# Redesigning a minibinder against a DUF2794 domain-containing protein

The target is a DUF2794 domain-containing protein.

Target sequence: MSQVSNPKKSRRPLYFTRSELGLILAAYSARVAAGEWRDYALDHLTGSAAFSIFRHTHETPVYVIEKQQRHHKERPQFILRDNKRVLCKATMVQDVINHFDKLPRLISG

Starting binder sequence: MIRVRISLGGIFAEAIVDDDRVQLIIREDGKESRYEFDLDELINKESLRKKLGLDISENLDKLIKALLDDILYIIYINNQ

The two are predicted to dock like this:
Amino acid sequence: MSQVSNPKKSRRPLYFTRSELGLILAAYSARVAAGEWRDYALDHLTGSAAFSIFRHTHETPVYVIEKQQRHHKERPQFILRDNKRVLCKATMVQDVINHFDKLPRLISG
Amino acid sequence: MIRVRISLGGIFAEAIVDDDRVQLIIREDGKESRYEFDLDELINKESLRKKLGLDISENLDKLIKALLDDILYIIYINNQ
């Protein structure tokens, strides 16, 4: 991250890095069968970023991959959850993706 | 369908991308505005300004640029 004229006190969004987002999108694409999981949302909000996977538009997400950072100086944490509970927490996005890759497929073609 | 959502400076912006059509939703001060673009219009700064109006605030301009960056990166990845 290059030095910016507006420091962290400006409340800018938390982002997935390009590397993180690329890995998430690759994992999503590898597991999505045509016609079932075509929808996702990418959120970049204060203190959190989220990649939410939907079975149908405008429904509750089936899975969410989150990046959270409480304080600018702390390491971000990655979380995989469904609508009931946290499935995995890790400091590396690859570990969350590895867990996601092991989830059963709920889509029928 | 891809949704990209960014919040900055009290403004919430969402882009809904379906093929080459984009719906932009902006929420500020409890008010919601909706706009429709083709992807080609969204990339063209003059077309974008025409639909949004000439008095775009600094925060809204930053949000739209960030949304475009996300959308264009996603399209790039999907074309690999």

All structures and binding changes described here are computed predictions, not laboratory measurements.

## Step 1

In the binder's first strand, Ile2 rests against target Tyr40, and Arg5 forms a salt bridge with target Asp43 and backbone hydrogen bonds with its neighbours. Ala66, in the binder's third helix, grazes target Tyr15. Would Ile2Gln, Arg5Ala and Ala66Leu together be a setback?

Yes, predicted binding worsens greatly, and the starting design remains the current lead. No reliable bound arrangement emerges. Losing a hydrophobic contact and a charge pair could explain this, as could crowding from leucine.

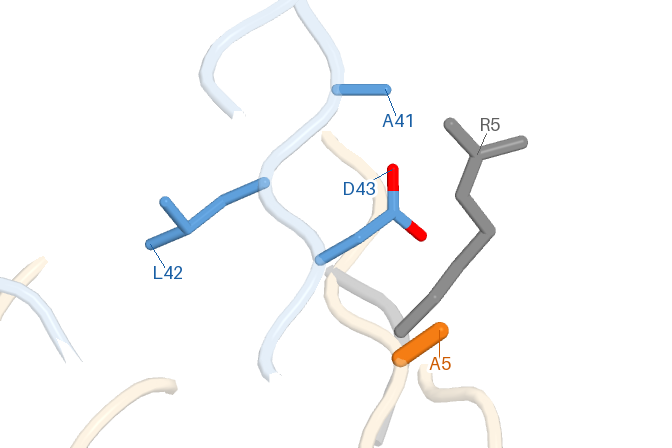
Arg5Ala is shown with the old side chain in gray, the new one in orange, and target Ala41, Leu42 and Asp43 in blue. In every panel, a dashed line is a polar contact in that particular model; the text goes by what most predictions agree on, which may be fewer bonds.

## Step 2

Binder Val4 touches target Leu42, beside the salt bridge made by binder Arg5. Is a variant with Val4Ile and Arg5His a gain or a loss?

Seemingly neither: the prediction is a wash, and the pair is dropped. Ile4 still meets target Leu42, while His5 keeps the backbone bonds and trades the salt bridge for a hydrogen bond to target Asp43. Both substitutions may be harmless, or their effects may cancel.

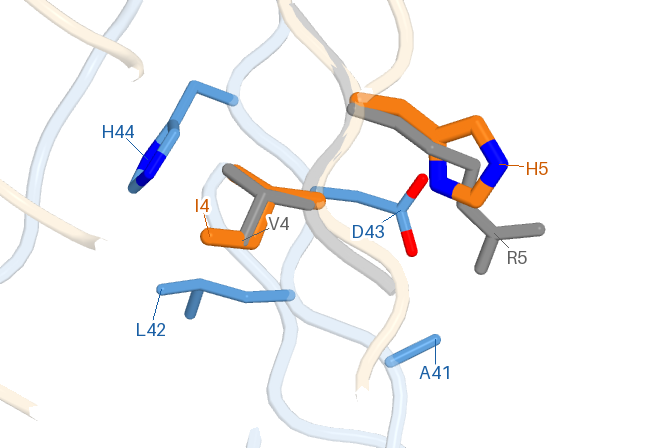
Arg5His and Val4Ile appear with target Ala41, Leu42, Asp43 and His44.

## Step 3

On the binder's third helix, Tyr73 lies against target Arg18 and Leu21 and hydrogen-bonds to that arginine's backbone, while Ile74 contacts target Tyr40. Could Tyr73Lys with Ile74Asn weaken the interaction?

Yes, it is predicted to weaken it severely, so neither is kept. The binder can no longer be placed with confidence, plausibly because charged and polar side chains suit this largely hydrophobic patch poorly.

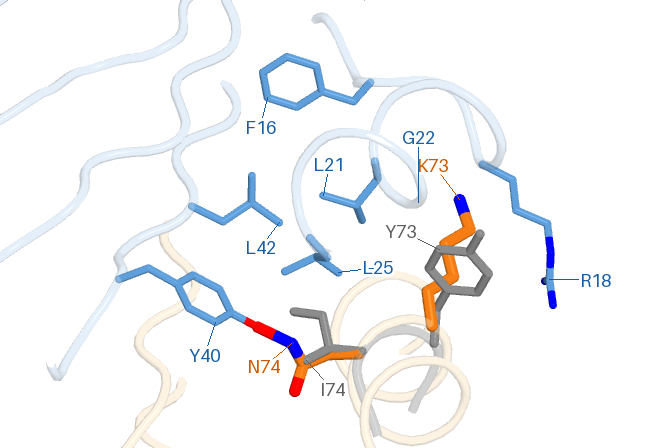
Tyr73Lys and Ile74Asn appear with nearby target residues, including Arg18, Leu21, Leu25 and Tyr40.

## Step 4

Tyr73Phe keeps the binder's ring beside target Arg18 and Leu21 but removes its hydrogen-bonding hydroxyl. How does it compare with the current lead?

It outperforms the lead in the prediction and takes its place. Phe73 loses the hydrogen bond, retains both neighbours and also reaches target Gly22. Without the hydroxyl, the ring may settle more snugly against the target helix, where glycine leaves room.

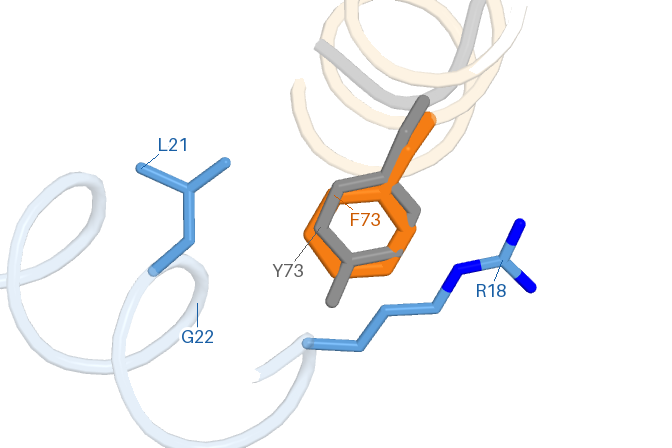
Tyr73Phe appears with target Arg18, Leu21 and Gly22.

## Step 5

Along the binder's first strand, Arg3 touches target Ala41, Val4 touches target Leu42, and Ser7 bonds backbone to backbone with target His44. What would you expect Arg3Glu, Val4Met and Ser7His to do to binding?

They are predicted to weaken it and are discarded. Those contacts survive and others appear, including His7 against target Leu45, but binder Met1 loses its backbone bond to target Tyr40. Glutamate may be unwelcome near target Asp39, although its effect is not isolated.

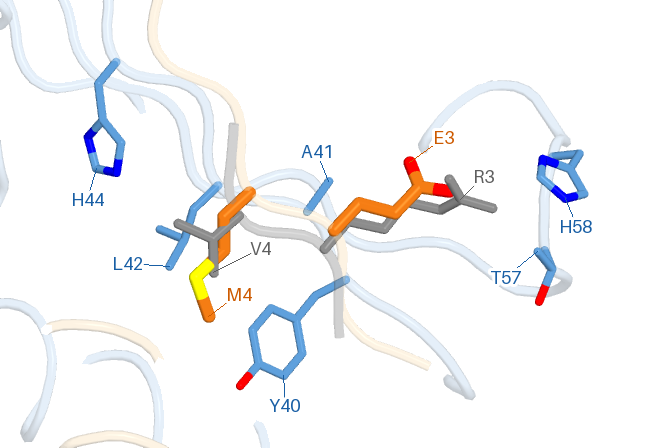
Arg3Glu and Val4Met appear with target residues including Tyr40, Ala41, Leu42 and His44.

## Step 6

Binder Val4 still sits against target Leu42. Would Val4Ile alone be a step backward?

No, it is a predicted step forward, and it joins Phe73 in the current lead. Ile4 keeps the contact, and binder Leu8 now meets target Pro13. Isoleucine preserves valine's strand-friendly branching, and its extra carbon may fill the interface better. In step 2, His5 or the presence of Tyr73 may have masked this benefit.

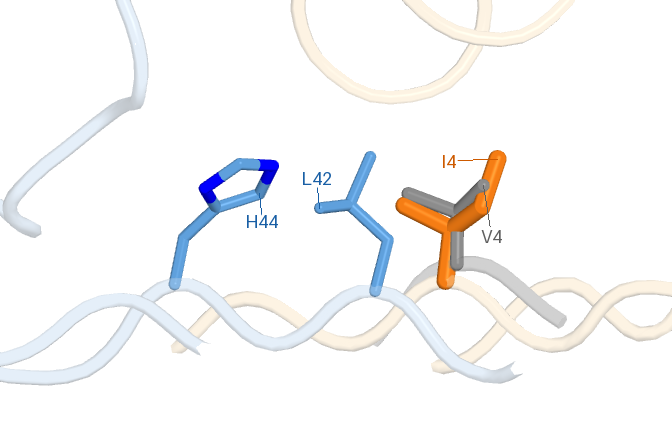
Val4Ile appears with target Leu42 and His44.

## Step 7

Binder Arg5 pairs its charge with target Asp43, while binder Ile74 now only brushes target Leu25 and Tyr40. Is Arg5Trp with Ile74Met a gain or a loss, in your view?

It is a large predicted loss, with no dependable bound structure, and the lead stands. Tryptophan is bulky and cannot form the salt bridge, but either substitution could be responsible.

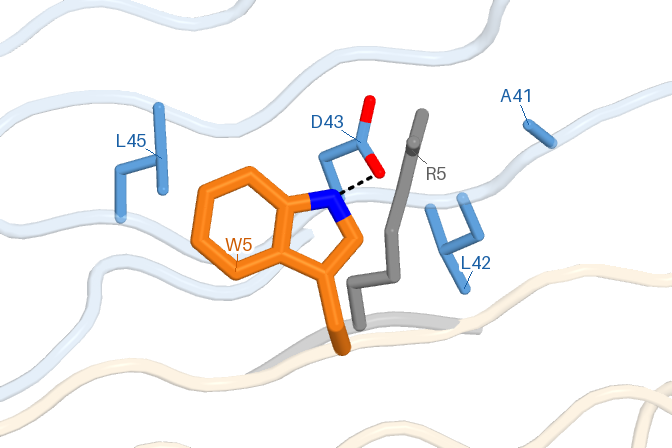
Arg5Trp appears with target Ala41, Leu42, Asp43 and Leu45.

## Step 8

Binder Ile74 makes only glancing contact with target Leu25 and Tyr40. Could Ile74Met by itself weaken the interaction?

Yes, modelled binding falls sharply, so isoleucine stays. Met74 presses against target Leu25, Tyr40 and Leu42, while binder Phe73 loses target Gly22. The longer side chain may push the helix out of its seat despite touching more of the target. This substitution could be enough to account for step 7.

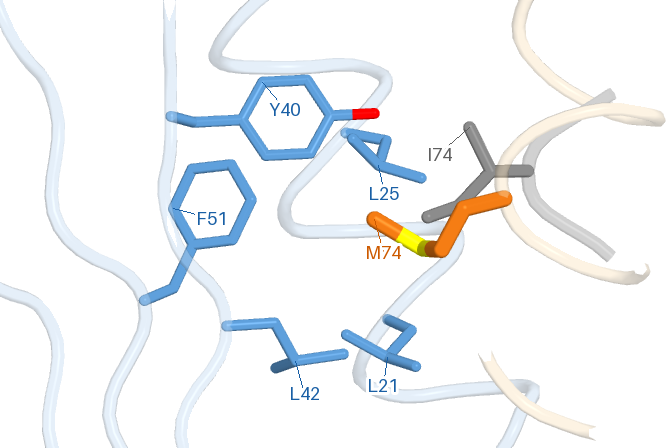
Ile74Met appears with target Leu21, Leu25, Tyr40, Leu42 and Phe51.

## Step 9

In the binder's strand, Ile2 meets target Tyr40, Arg3 meets target Ala41 and Phe54, and Ile6 meets target Pro13 and His44. How does a variant with Ile2Val, Arg3Tyr and Ile6Phe compare with the current lead?

It is expected to underperform and is set aside. Val2 holds its contact and Phe6 adds target Tyr15, but Tyr3 misses target Phe54, and binder Asp70 parts from target Leu42. The new rings may disturb how strand and helix fit the target together.

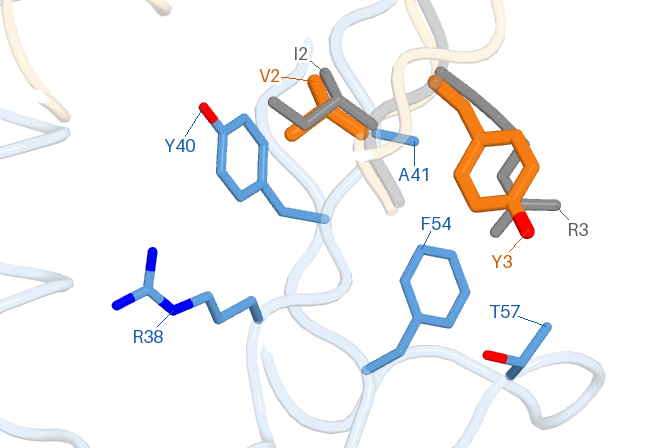
Arg3Tyr and Ile2Val appear with target Arg38, Tyr40, Ala41, Phe54 and Thr57.

## Step 10

Binder Arg3 touches target Ala41 and Phe54, binder Ser7 bonds to the backbone of target His44, and binder Phe73 spans target Arg18, Leu21, Gly22 and Leu25. What, if anything, should Arg3Tyr, Ser7Asn and Phe73Tyr do to binding?

Probably nothing, according to the prediction, so the lead is unchanged. Tyr3 swaps target Phe54 for Thr57, Asn7 loses the backbone bond, and Tyr73 regains its hydrogen bond but leaves target Leu25. Gains may offset losses, though the contacts do not clearly explain why undoing step 4 costs nothing here.

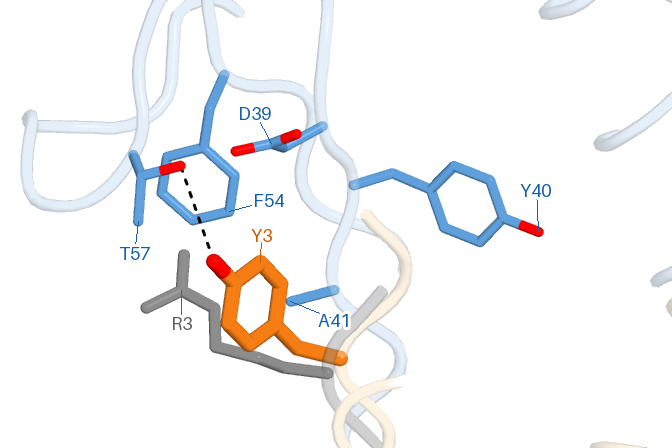
Arg3Tyr appears with target Asp39, Tyr40, Ala41, Phe54 and Thr57.

## Step 11

At the tip of the binder's strand, Met1 leans on target Thr57 and hydrogen-bonds through its backbone to target Asp39 and Tyr40. Would Met1Ile set this binder back?

Yes, computed binding worsens, and methionine stays. Ile1 keeps the hydrogen bonds but loses target Thr57, suggesting that a shorter, branched side chain lacks the necessary reach.

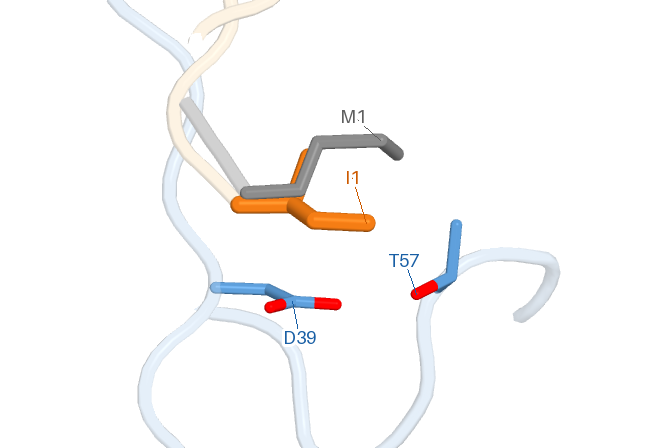
Met1Ile appears with target Asp39 and Thr57.

## Step 12

Binder Gly9 lies in a loop with no lasting target contact. Binder Phe73 covers the target helix, and neighbouring Ile74 skims target Leu25 and Tyr40. Do Gly9Asp, Phe73Tyr and Ile74Leu add up to a gain or a loss?

The prediction is a loss, and none is adopted. Asp9 finds no partner, Tyr73 keeps only target Arg18 and Leu21, and Leu74 settles on target Tyr40. Binder Ile4 and Asp70 lose target Leu42, and binder Ile77 loses target Leu25, so the helix substitutions may unsettle the surrounding hydrophobic fit.

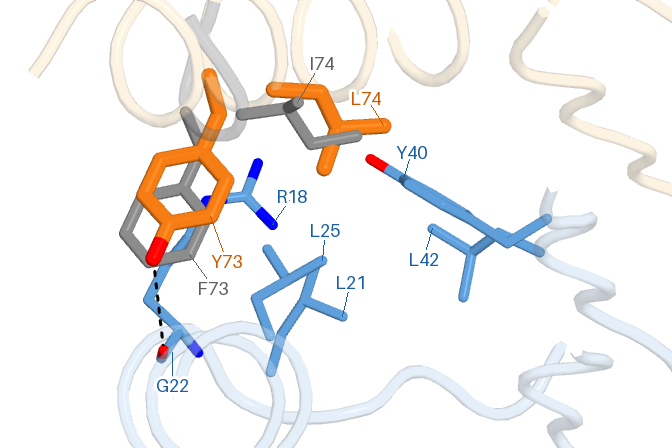
Phe73Tyr and Ile74Leu appear with target residues including Arg18, Leu21, Leu25 and Tyr40.

## Step 13

Binder Arg3 reaches target Phe54, while binder Phe73 and Ile77 share target Leu25, with the ring also covering target Gly22. How do Arg3Asn, Phe73Leu and Ile77Val fare against the current lead?

They are predicted to fall short and are not carried forward. Val77 holds its contact, but Asn3 loses target Phe54, Leu73 loses target Gly22, and binder Met1 loses its backbone bond to target Tyr40. Although binder Ile74 gains firmer contact with target Leu25, the smaller side chains probably fill the interface less well.

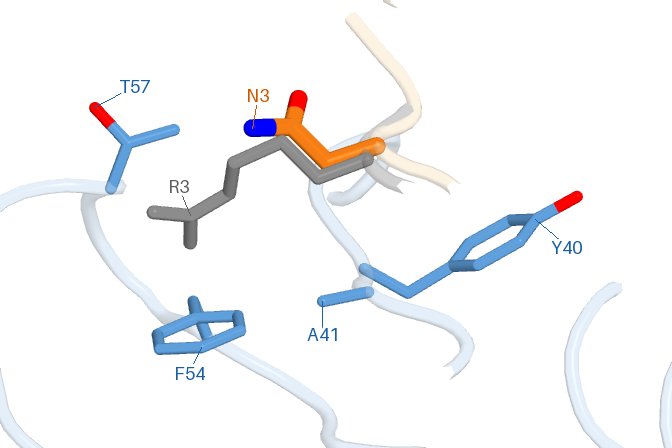
Arg3Asn appears with target Tyr40, Ala41, Phe54 and Thr57.

## Step 14

Binder Arg3 contacts target Ala41 and Phe54, and binder Leu8 contacts target Pro13. On the binder's helix, Asp70 touches target Leu42 and hydrogen-bonds to target His44. Could Arg3Ser, Leu8Val and Asp70Leu weaken the interaction?

Yes, the predicted weakening is large, and the lead stays. With no trustworthy complex to inspect, the cause is uncertain. Trimming strand side chains while removing a hydrogen bond from the helix may be too much at once.

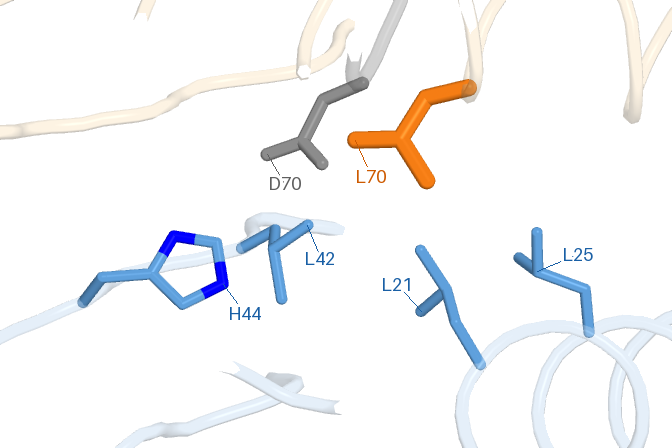
Asp70Leu appears with target Leu21, Leu25, Leu42 and His44.

## Step 15

Asp70Ile puts a hydrophobic side chain where the binder's aspartate meets target Leu42 and His44. What would you expect it to do to binding?

It is predicted to do little, and it is not kept. Ile70 gives up both partners for target Tyr15, while binder Arg5 gains a hydrogen bond from its backbone to target His44. The aspartate's interactions therefore seem replaceable.

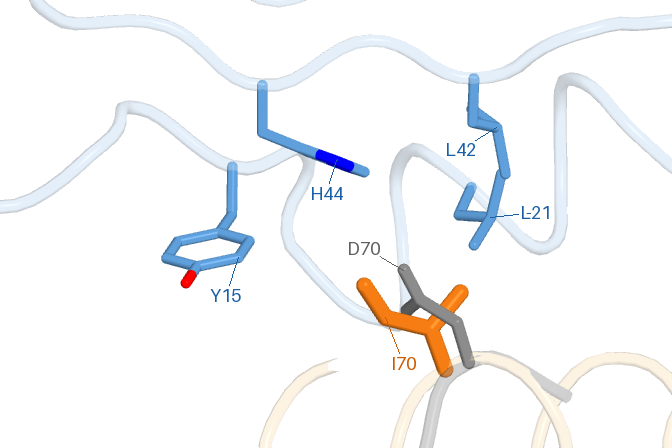
Asp70Ile appears with target Tyr15, Leu21, Leu42 and His44.

## Step 16

Neither Gly9 in the binder's loop nor Lys62 in its third helix touches the target consistently. Would Gly9Asp with Lys62Glu be a step backward?

No, predicted binding improves, and both enter the current lead. Asp9 hydrogen-bonds to target Ser10, and Glu62 forms a salt bridge with target Arg12. Negative charge probably suits this lysine- and arginine-rich stretch of the target, though neither substitution can be credited separately.

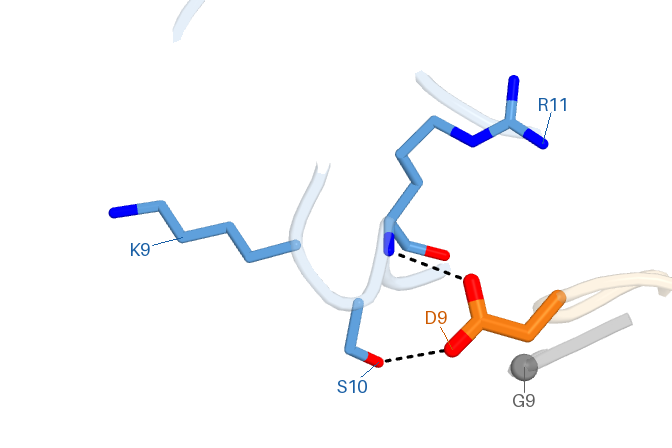
Gly9Asp appears with target Lys9, Ser10 and Arg11.

## Step 17

Binder Asp70 still touches target Leu42 and hydrogen-bonds to target His44. Is Asp70Gln a gain or a loss?

Seemingly neither: computed binding is about level, and the lead is unchanged. Gln70 lies along target His44 and keeps the hydrogen bond. Binder Asp69 gains a salt bridge with target Arg18 while binder Phe73 loses target Leu25, which may be an even trade.

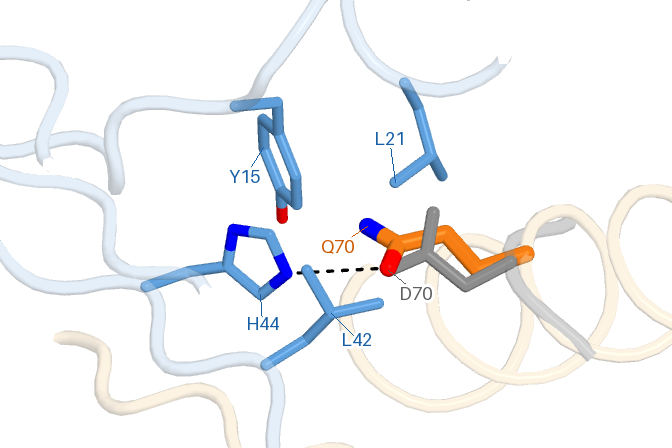
Asp70Gln appears with target Tyr15, Leu21, Leu42 and His44.

## Step 18

Binder Arg3 rests on target Ala41, binder Arg5 pairs with target Asp43, and binder Ile77 meets target Leu25. Could Arg3Tyr, Arg5Lys and Ile77Val weaken the interaction?

Yes, they are expected to weaken it and are dropped. The backbone bonds and nonpolar contacts at these positions persist, but Lys5 makes no salt bridge. Lysine may lack arginine's reach and geometry, yet step 2 loses the same bridge without a net cost, so the other substitutions may contribute.

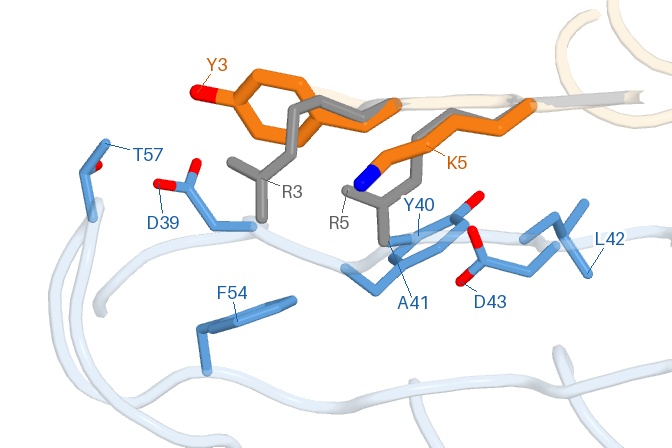
Arg3Tyr and Arg5Lys appear with target residues including Asp39, Ala41, Asp43 and Phe54.

## Step 19

Binder Gly10 is a loop residue without a stable target partner. On the binder's helix, Asp70 engages target Leu42 and His44, and Asn78 hydrogen-bonds to target Arg38. How do Gly10Asp, Asp70Gln and Asn78Glu compare with the current lead?

They are predicted to outperform it, and all are kept. Glu78 forms a salt bridge with target Arg38, Gln70 holds target His44, and Asp10 remains unpaired. Binder Arg3 and Asp69 gain salt bridges with target Asp39 and Arg18, respectively, while binder Met1 loses its bond to target Asp39 and binder Phe73 leaves target Leu25. Since Asp70Gln alone is neutral, the Glu78 charge pair is a plausible but unproven contributor.

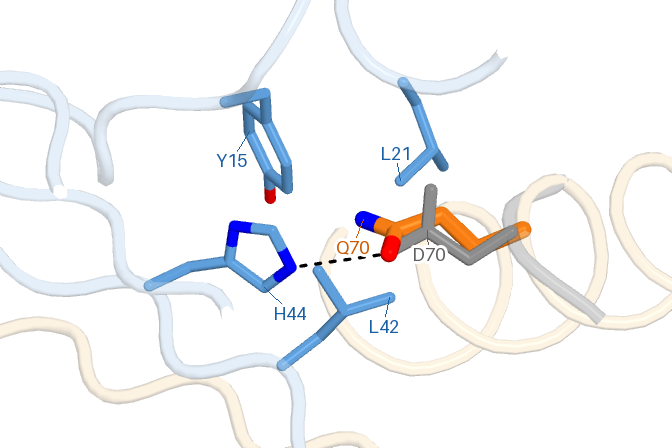
Asp70Gln is shown among target Tyr15, Leu21, Leu42 and His44.

## What this target wants from a binder

The best design comes from step 19 and carries Val4Ile, Gly9Asp, Gly10Asp, Lys62Glu, Asp70Gln, Tyr73Phe and Asn78Glu. Its predicted binding is far better than that of the starting design.

Final binder sequence: MIRIRISLDDIFAEAIVDDDRVQLIIREDGKESRYEFDLDELINKESLRKKLGLDISENLDELIKALLDQILFIIYIENQ

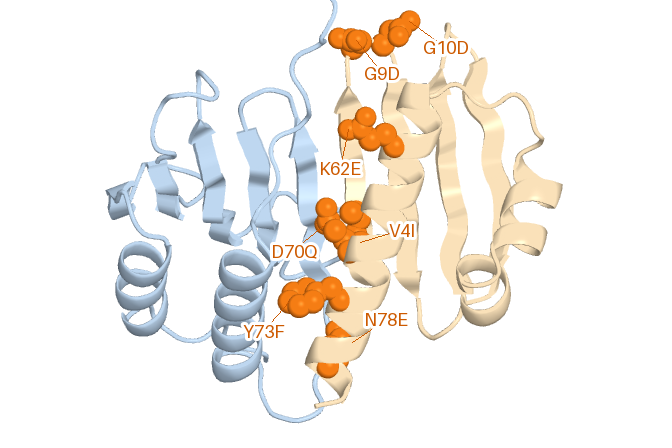
The final complex is shown with the target in pale blue, the binder in pale orange, and side chains that differ from the start as orange spheres.

The predictions favor a binder strand whose positions 1, 3, 5 and 7 pair backbone to backbone with the target from Arg38 to His44. Along that strand, they prefer long, flexible methionine over isoleucine at 1, and isoleucine over valine at 4, facing target Leu42. The best design also keeps hydrophobic side chains at 2, 6 and 8, and arginines at 3 and 5 opposite target Asp39 and Asp43, although these positions are only tested in combinations.

On the binder's helix, the predictions favor phenylalanine at 73, over target Leu21 and Gly22, with isoleucine retained at 74 and 77. Position 70 is more forgiving, accepting aspartate, glutamine or isoleucine. Around the edges, acidic side chains appear helpful, with binder Glu62 and Glu78 pairing with target Arg12 and Arg38.

The predictions argue against methionine at binder position 74, polar replacements for 73 and 74 together, and shrinking several interface side chains at once. They also caution against treating a lightly touching residue as free to change: as Ile74Met shows, a side chain can gain contacts while predicted binding gets much worse.